The target is a bacterial L-rhamnose mutarotase.

Target sequence: MKSMSPVGSVLKLRPNCYEEYKRRHDGLWPELADLMRENGINMVIYRFEDFIFCYGTAPSDEMWERVNRHSISQRWNEYMKDVLETDKEGKLIVHRLNQAFCFGDFP

Starting binder sequence: VNYRELSREQKREFLSLAMAELAQRGGDSSDPENREIRARINHLQYLLIEAGDEEADRAVRAFFAQ

Predicted structure:
Amino acid sequence: MKSMSPVGSVLKLRPNCYEEYKRRHDGLWPELADLMRENGINMVIYRFEDFIFCYGTAPSDEMWERVNRHSISQRWNEYMKDVLETDKEGKLIVHRLNQAFCFGDFP
Amino acid sequence: VNYRELSREQKREFLSLAMAELAQRGGDSSDPENREIRARINHLQYLLIEAGDEEADRAVRAFFAQ
């Protein structure tokens, strides 16, 4: 019990893209939502300026890997590339965060 | 409805209908039914972008900007 796997990350929006970013999440694809639900994913996302901060949990690292590997997740990432910064290879730039503090029932 | 199997013209038609439906409902994003309509719009936008339909992409962005 209590083998939740937390992930904290930050991404950067392309200029003037927050409203489109939020709009896409306000209509999350049902297939992606189902994949996340089936694998026990919880996720919250906050914005500050052009930065997007994400905190999520899964029951295990294996559940994260299943979701991340799935073709629907890869298509979602392709869809989001025109609103989020990408590296030279065209991959989304994702900065993993160290957890500095946790209080309560969060892992 | 499997949107991937629709023609480009059919995708555009479904997109227009979904946007009109959302507009008639007022569009509040906290409403689960509105979130479902938004999901349909977003999925169709993705498929039309994938097909190179820049006009459809601009229409979706313009719809939500107002």

All structures and binding outcomes described here are computed predictions, not measurements.

The first variant, V60E, is predicted to be severely damaging relative to the starting design. V60 sits on the binder's third helix and only grazes the target's R23. A glutamate near an arginine might look like a salt bridge in the making, but the variant cannot be placed on the target with confidence. Losing so light a contact hardly explains that; perhaps the valine helps the binder's own helices pack, a job poorly suited to a charged side chain.

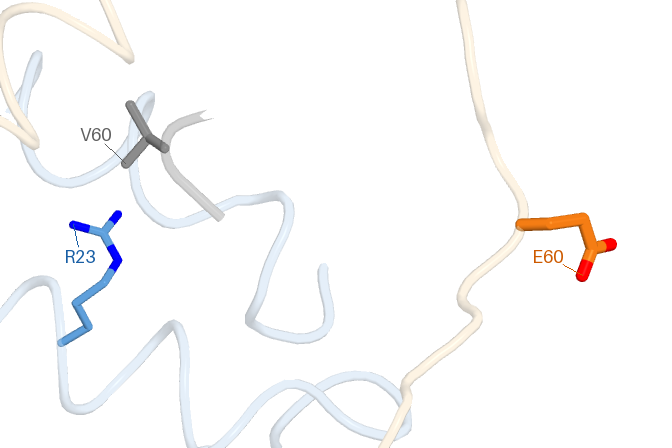
V60E near the target's R23, with the variant laid onto the earlier design's pose; in the close-ups the old side chain is gray, the new one orange and the target's residues blue. Only one of the repeated predictions is pictured each time, with dashes for its possible hydrogen bonds; the text counts only contacts that most of the models share.

A39G, on the binder's second helix, outperforms the starting design in silico. The alanine rests against G27 and P30 in a target loop and the start of the following helix, whereas the glycine lightly brushes the whole stretch of G27, L28, W29 and P30. Elsewhere, the binder's N42 loses its hydrogen bond to the backbone of the target's R24, and its Q45 loses those to R23 and Y79, so the gain does not seem to come from extra bonding. Glycine usually costs a helix some stability, but removing the methyl group may let this one settle more comfortably against the loop. A39G is carried forward as the running best.

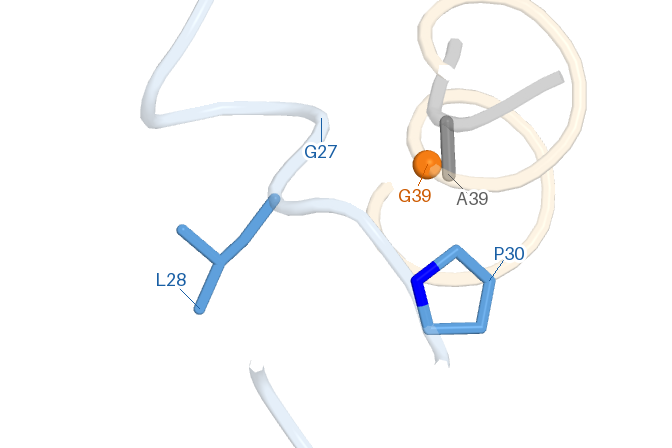
A39G beside the target's G27, L28 and P30.

R38Q underperforms the running best in silico. The binder's R38, next door on the second helix, lies against the target's D26, while the glutamine makes only glancing contact with D26 and G27. The shorter, neutral side chain probably gives up both packing and a favorable charge near the aspartate. The arginine stays.

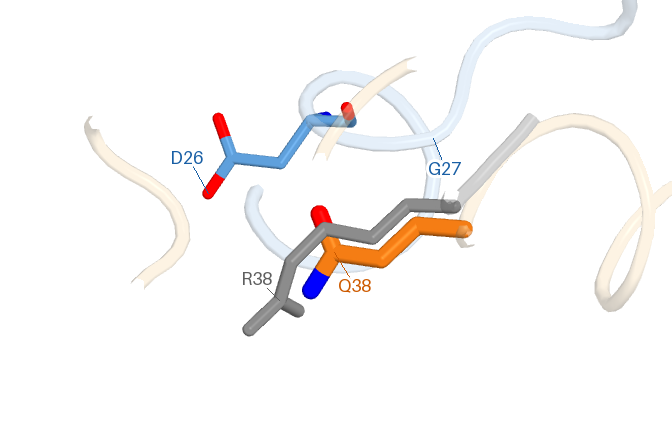
R38Q with the target's D26 and G27.

Y46F is predicted to be tolerated, leaving the design about level with the running best. Farther along the second helix, Y46 packs against the target's W29 and Y79, and phenylalanine keeps those contacts while also lying against R75. The binder's Q45 regains its hydrogen bond to R23, though its R61 now comes close to the like-charged R24 of the target. The tyrosine hydroxyl appears dispensable, but with nothing gained overall the substitution is not adopted.

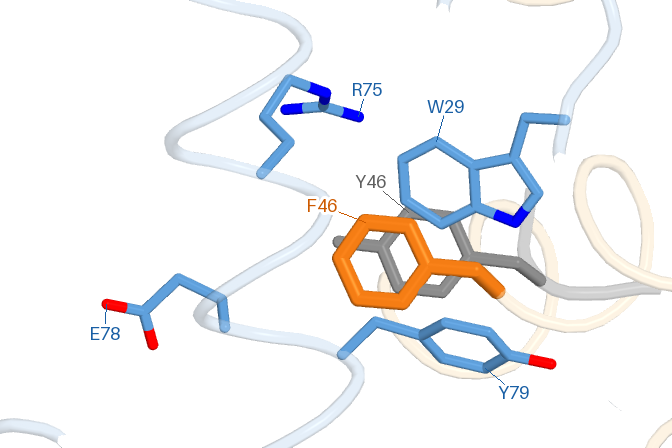
Y46F among the target's W29, R75, E78 and Y79.

Shortening the acid near the end of the second helix, with E50D, is also predicted to be tolerated. E50 forms a salt bridge with the target's R75, and the aspartate has no consistent contact with the target. Since the outcome hardly moves, that bridge probably contributes little, as is common for ion pairs exposed to water. The running best keeps E50.

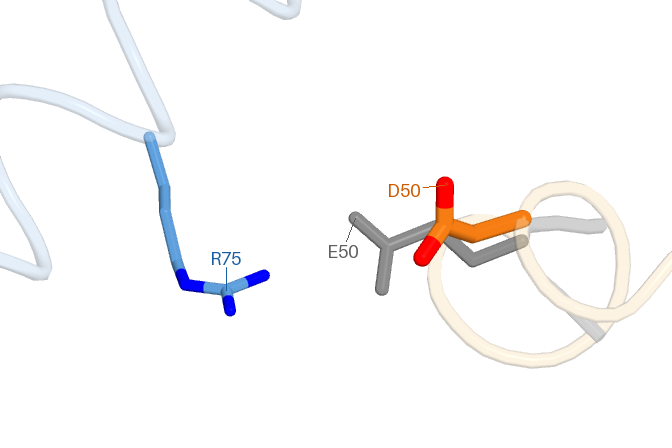
E50D and the target's R75.

With Y46M, the binder underperforms in silico by a wide margin. Methionine packs on the target's W29 and R75 but lacks the tyrosine's contact with Y79. The rest of the interface shifts too: the binder's R35 no longer packs on D26, its H43 picks up P30, and its R61 pairs with D82 while approaching the like-charged R24. Set beside Y46F, this suggests that hydrophobicity is not enough, and that a flat, rigid ring is needed to span the target's two aromatic residues. Tyrosine is retained.

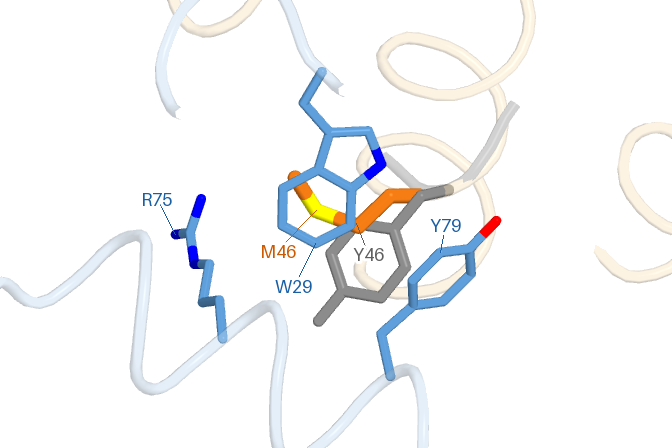
Y46M with the target's W29, R75 and Y79.

The double substitution G39R/N42A is predicted to be highly damaging, and no reliable binding pose emerges. In the running best, G39 skims the target from G27 to P30, and N42, a helical turn away, packs on G27 and hydrogen bonds to R23 and to the backbone of R23 and G27. Alanine cannot make those side-chain bonds, and arginine brings great bulk to a spot where even a methyl group seems unwelcome. Either could be responsible, and this variant cannot separate them. Both are discarded.

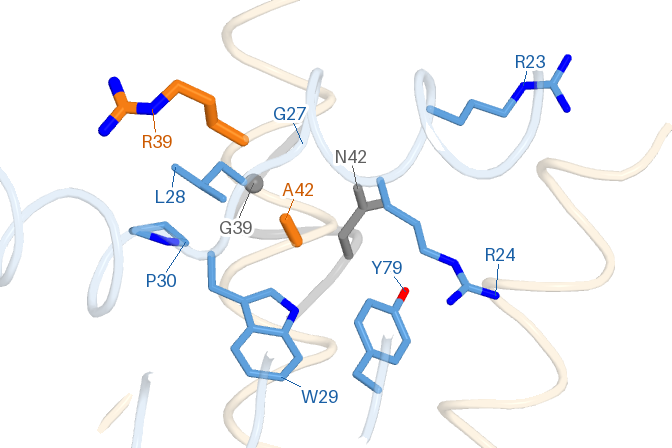
G39R/N42A facing the target's R23, R24, G27, L28, W29, P30 and Y79.

R35S is predicted to be damaging. R35, early in the binder's second helix, packs on the target's D26 and forms a salt bridge with it, at the price of sitting near the positive K22. Serine offers a hydrogen bond to the D26 backbone instead, and the binder's R38 gains one too, but its S29 stops packing on D26. The new bonds apparently do not make up for the lost charge pairing and packing. As with R38Q, the aspartate seems better served by a long, basic neighbor, and R35 remains.

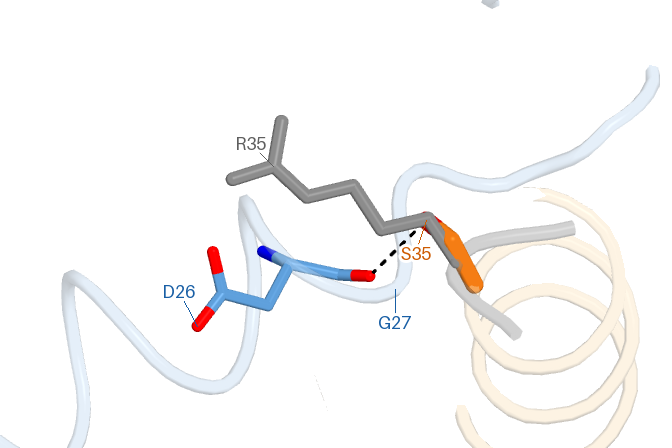
R35S next to the target's D26 and G27.

Near the end of the third helix, F64L is predicted to be tolerated, with no clear change from the running best. The phenylalanine makes only marginal contact with the target's R23, whereas leucine packs against it. An arginine's hydrocarbon stem is a reasonable partner for leucine, yet the fuller contact brings no evident benefit, and the substitution is left aside.

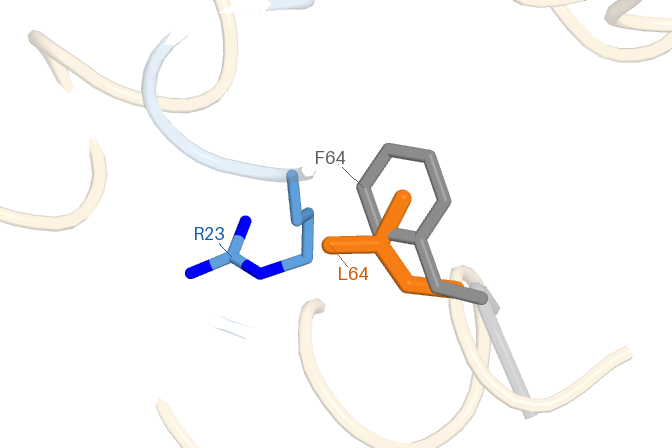
F64L beside the target's R23.

Y46E underperforms drastically in silico. The tyrosine's packing on the target's W29 and Y79 gives way to a complex too uncertain to read contacts from. Although the target's R75 is nearby, a carboxylate is presumably a poor replacement for a ring in this aromatic setting, where it would have to shed water while covering less surface. The running best is unchanged.

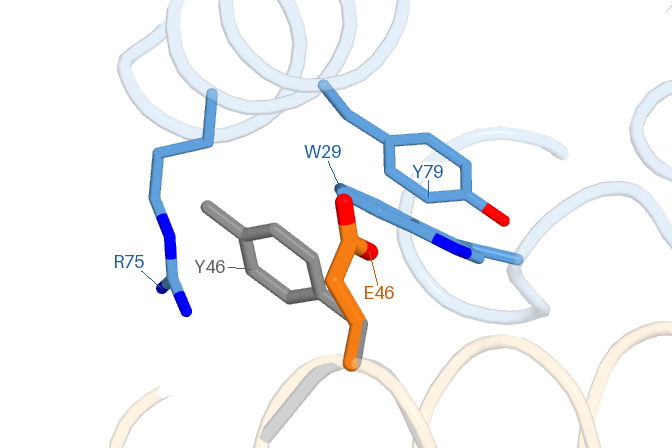
Y46E, laid onto the earlier design's pose, with the target's W29, R75 and Y79.

For L47F, the next position along the second helix, the prediction is that the substitution is damaging. Neither leucine nor phenylalanine touches the target consistently, and the visible difference lies elsewhere, in the loss of a salt bridge between the binder's R4 and the target's E31. The larger ring might disturb the binder's N-terminal loop, but the contacts do not establish a cause. L47 stays.

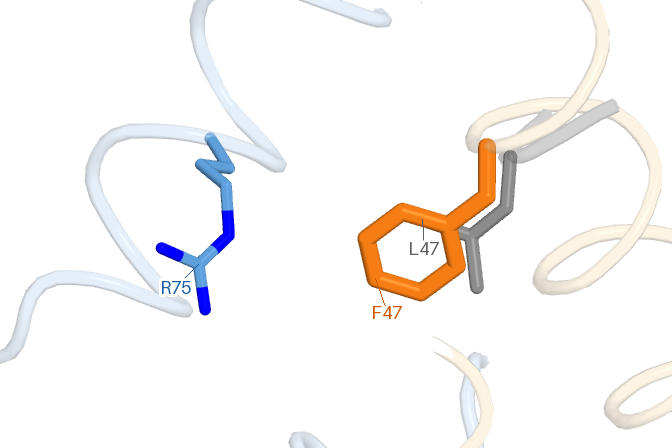
L47F, with the target's R75 drawn.

H43E is predicted to be tolerated, performing much like the running best. H43, in the middle of the second helix, packs on the target's W29. Glutamate preserves that contact, extends it to P30 and hydrogen bonds to the backbone of E31, but it also brings a negative charge close to E31's own. The better fit and the repulsion may roughly cancel, and the variant is not taken up.

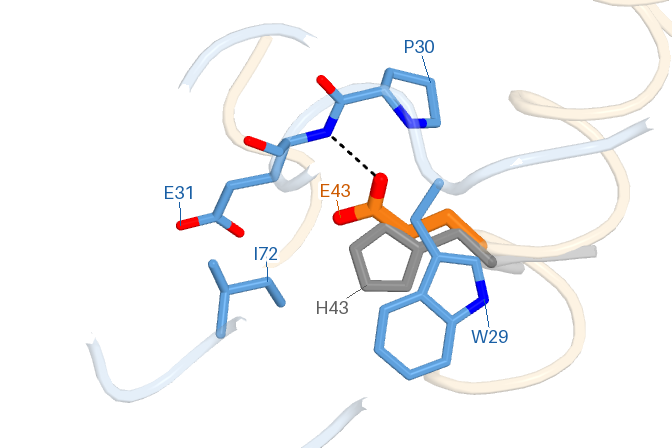
H43E with the target's W29, P30, E31 and I72.

H43Q, at the same position, is predicted to be advantageous. Where histidine packs only on the target's W29, glutamine packs on W29 and P30 and hydrogen bonds both to the backbone of E31 and to its side chain. The comparison with H43E is instructive, because the two residues have nearly the same shape and reach. The neutral amide can donate a hydrogen bond to the carboxylate that glutamate would repel, which probably accounts for the difference. H43Q joins A39G in the running best.

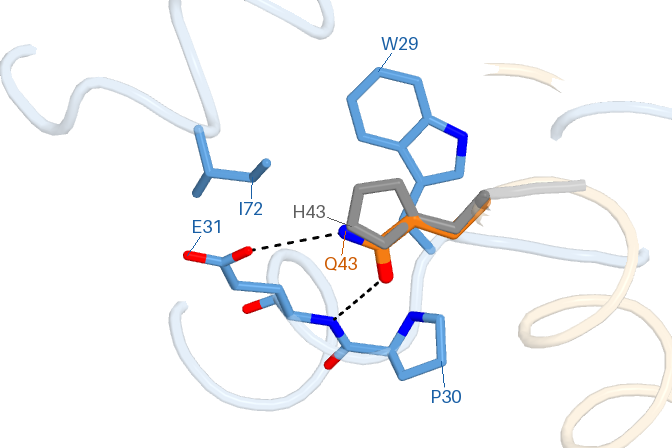
H43Q with the target's W29, P30, E31 and I72.

R40N/R61F falls far short, underperforming the running best in silico and yielding no trustworthy pose. Beforehand, R40 on the second helix only brushes the target's P30, and R61 on the third has no consistent target contact, so direct contacts do not explain the result. Removing two positive charges, or placing helix-disfavoring asparagine within a helix, could matter, but neither substitution can be singled out. Both arginines are kept.

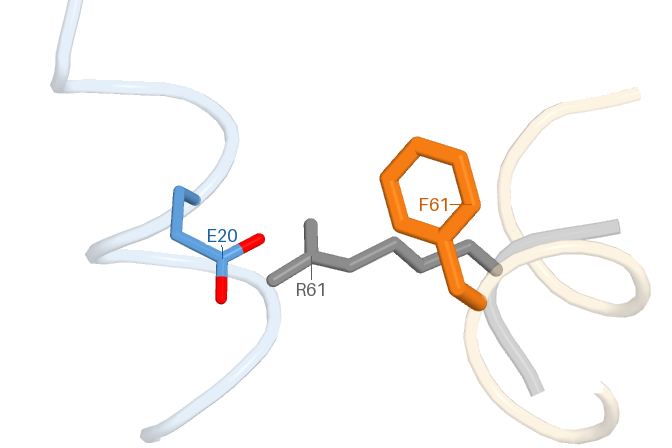
The R61F substitution of R40N/R61F, with the target's E20.

S29A/F64Y outperforms the running best in silico. In the loop before the binder's second helix, S29 packs on the target's D26 and hydrogen bonds to it, and alanine keeps only the packing. On the third helix, tyrosine lies against the target's R23, which phenylalanine merely grazes. An aromatic ring with a polar tip suits an arginine, but leucine also packed here without benefit, so contact alone is unlikely to be the explanation. The gain belongs to the pair, and both substitutions are carried forward.

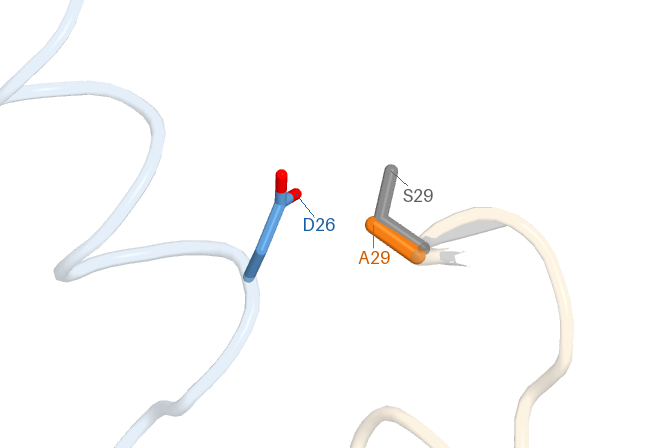
The S29A substitution of S29A/F64Y, beside the target's D26.

Y46L is predicted to be severely damaging. In the running best, the tyrosine packs on the target's W29, R75 and Y79, and with leucine the binder has no convincing placement. Leucine is hydrophobic and comfortable in a helix, but it is shorter and branched, and probably cannot cover the same surface. Methionine, glutamate and leucine all fare badly here while phenylalanine holds level, which points to the aromatic ring as the essential feature. Y46 is retained.

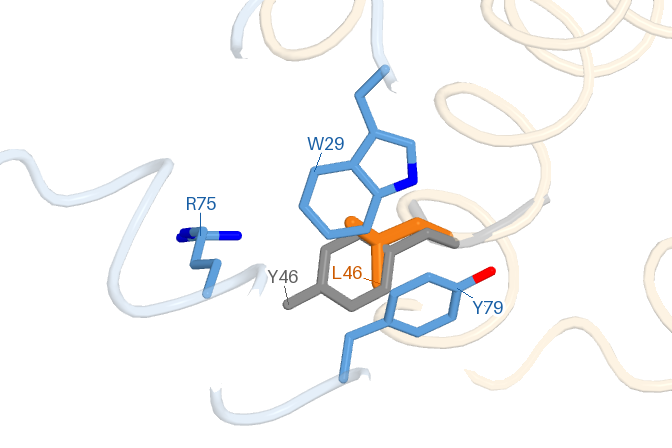
Y46L, laid onto the earlier design's pose, with the target's W29, R75 and Y79.

The best design overall carries S29A/A39G/H43Q/F64Y. It greatly outperforms the starting design in silico, and its interface is predicted with confidence.

Final binder sequence: VNYRELSREQKREFLSLAMAELAQRGGDASDPENREIRGRINQLQYLLIEAGDEEADRAVRAFYAQ

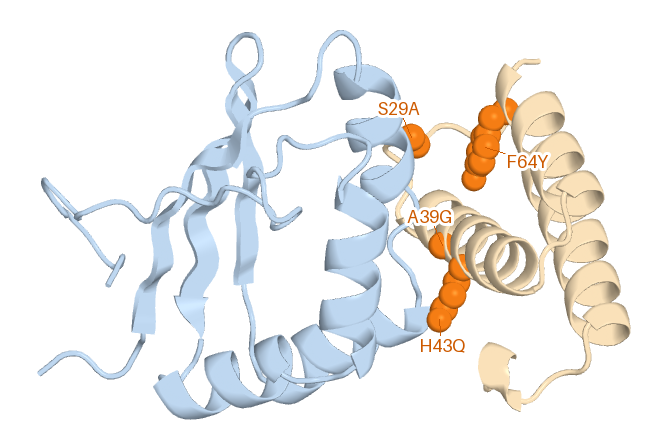
The whole final complex, with the target pale blue, the binder pale orange and the side chains that differ from the start shown as orange spheres.

For this target, the predictions favor a binder helix laid along the stretch from R23 to E31 and against the neighboring R75 and Y79. The clearest requirement is an aromatic ring at binder position 46, tyrosine or phenylalanine, to meet the target's W29, R75 and Y79. Position 43 does best with a neutral amide that packs on W29 and P30 and hydrogen bonds to E31, while position 39, facing the target loop, does best as glycine. Arginines at 35 and 38 are preferred around the target's D26. N42 is worth keeping for its hydrogen bonds to R23 and G27, although it was never changed alone. At the edges, A29 against the target's D26 and Y64 against its R23 are favored as a pair, and the salt bridge from position 50 to R75 appears optional.

The predictions argue against non-aromatic residues at 46, shorter neutral replacements for R35 or R38, glutamate at 60, phenylalanine at 47, and the combinations G39R/N42A and R40N/R61F. Several of these positions have little or no contact with the target, so a residue should not be assumed free to change just because it lies outside the modelled interface.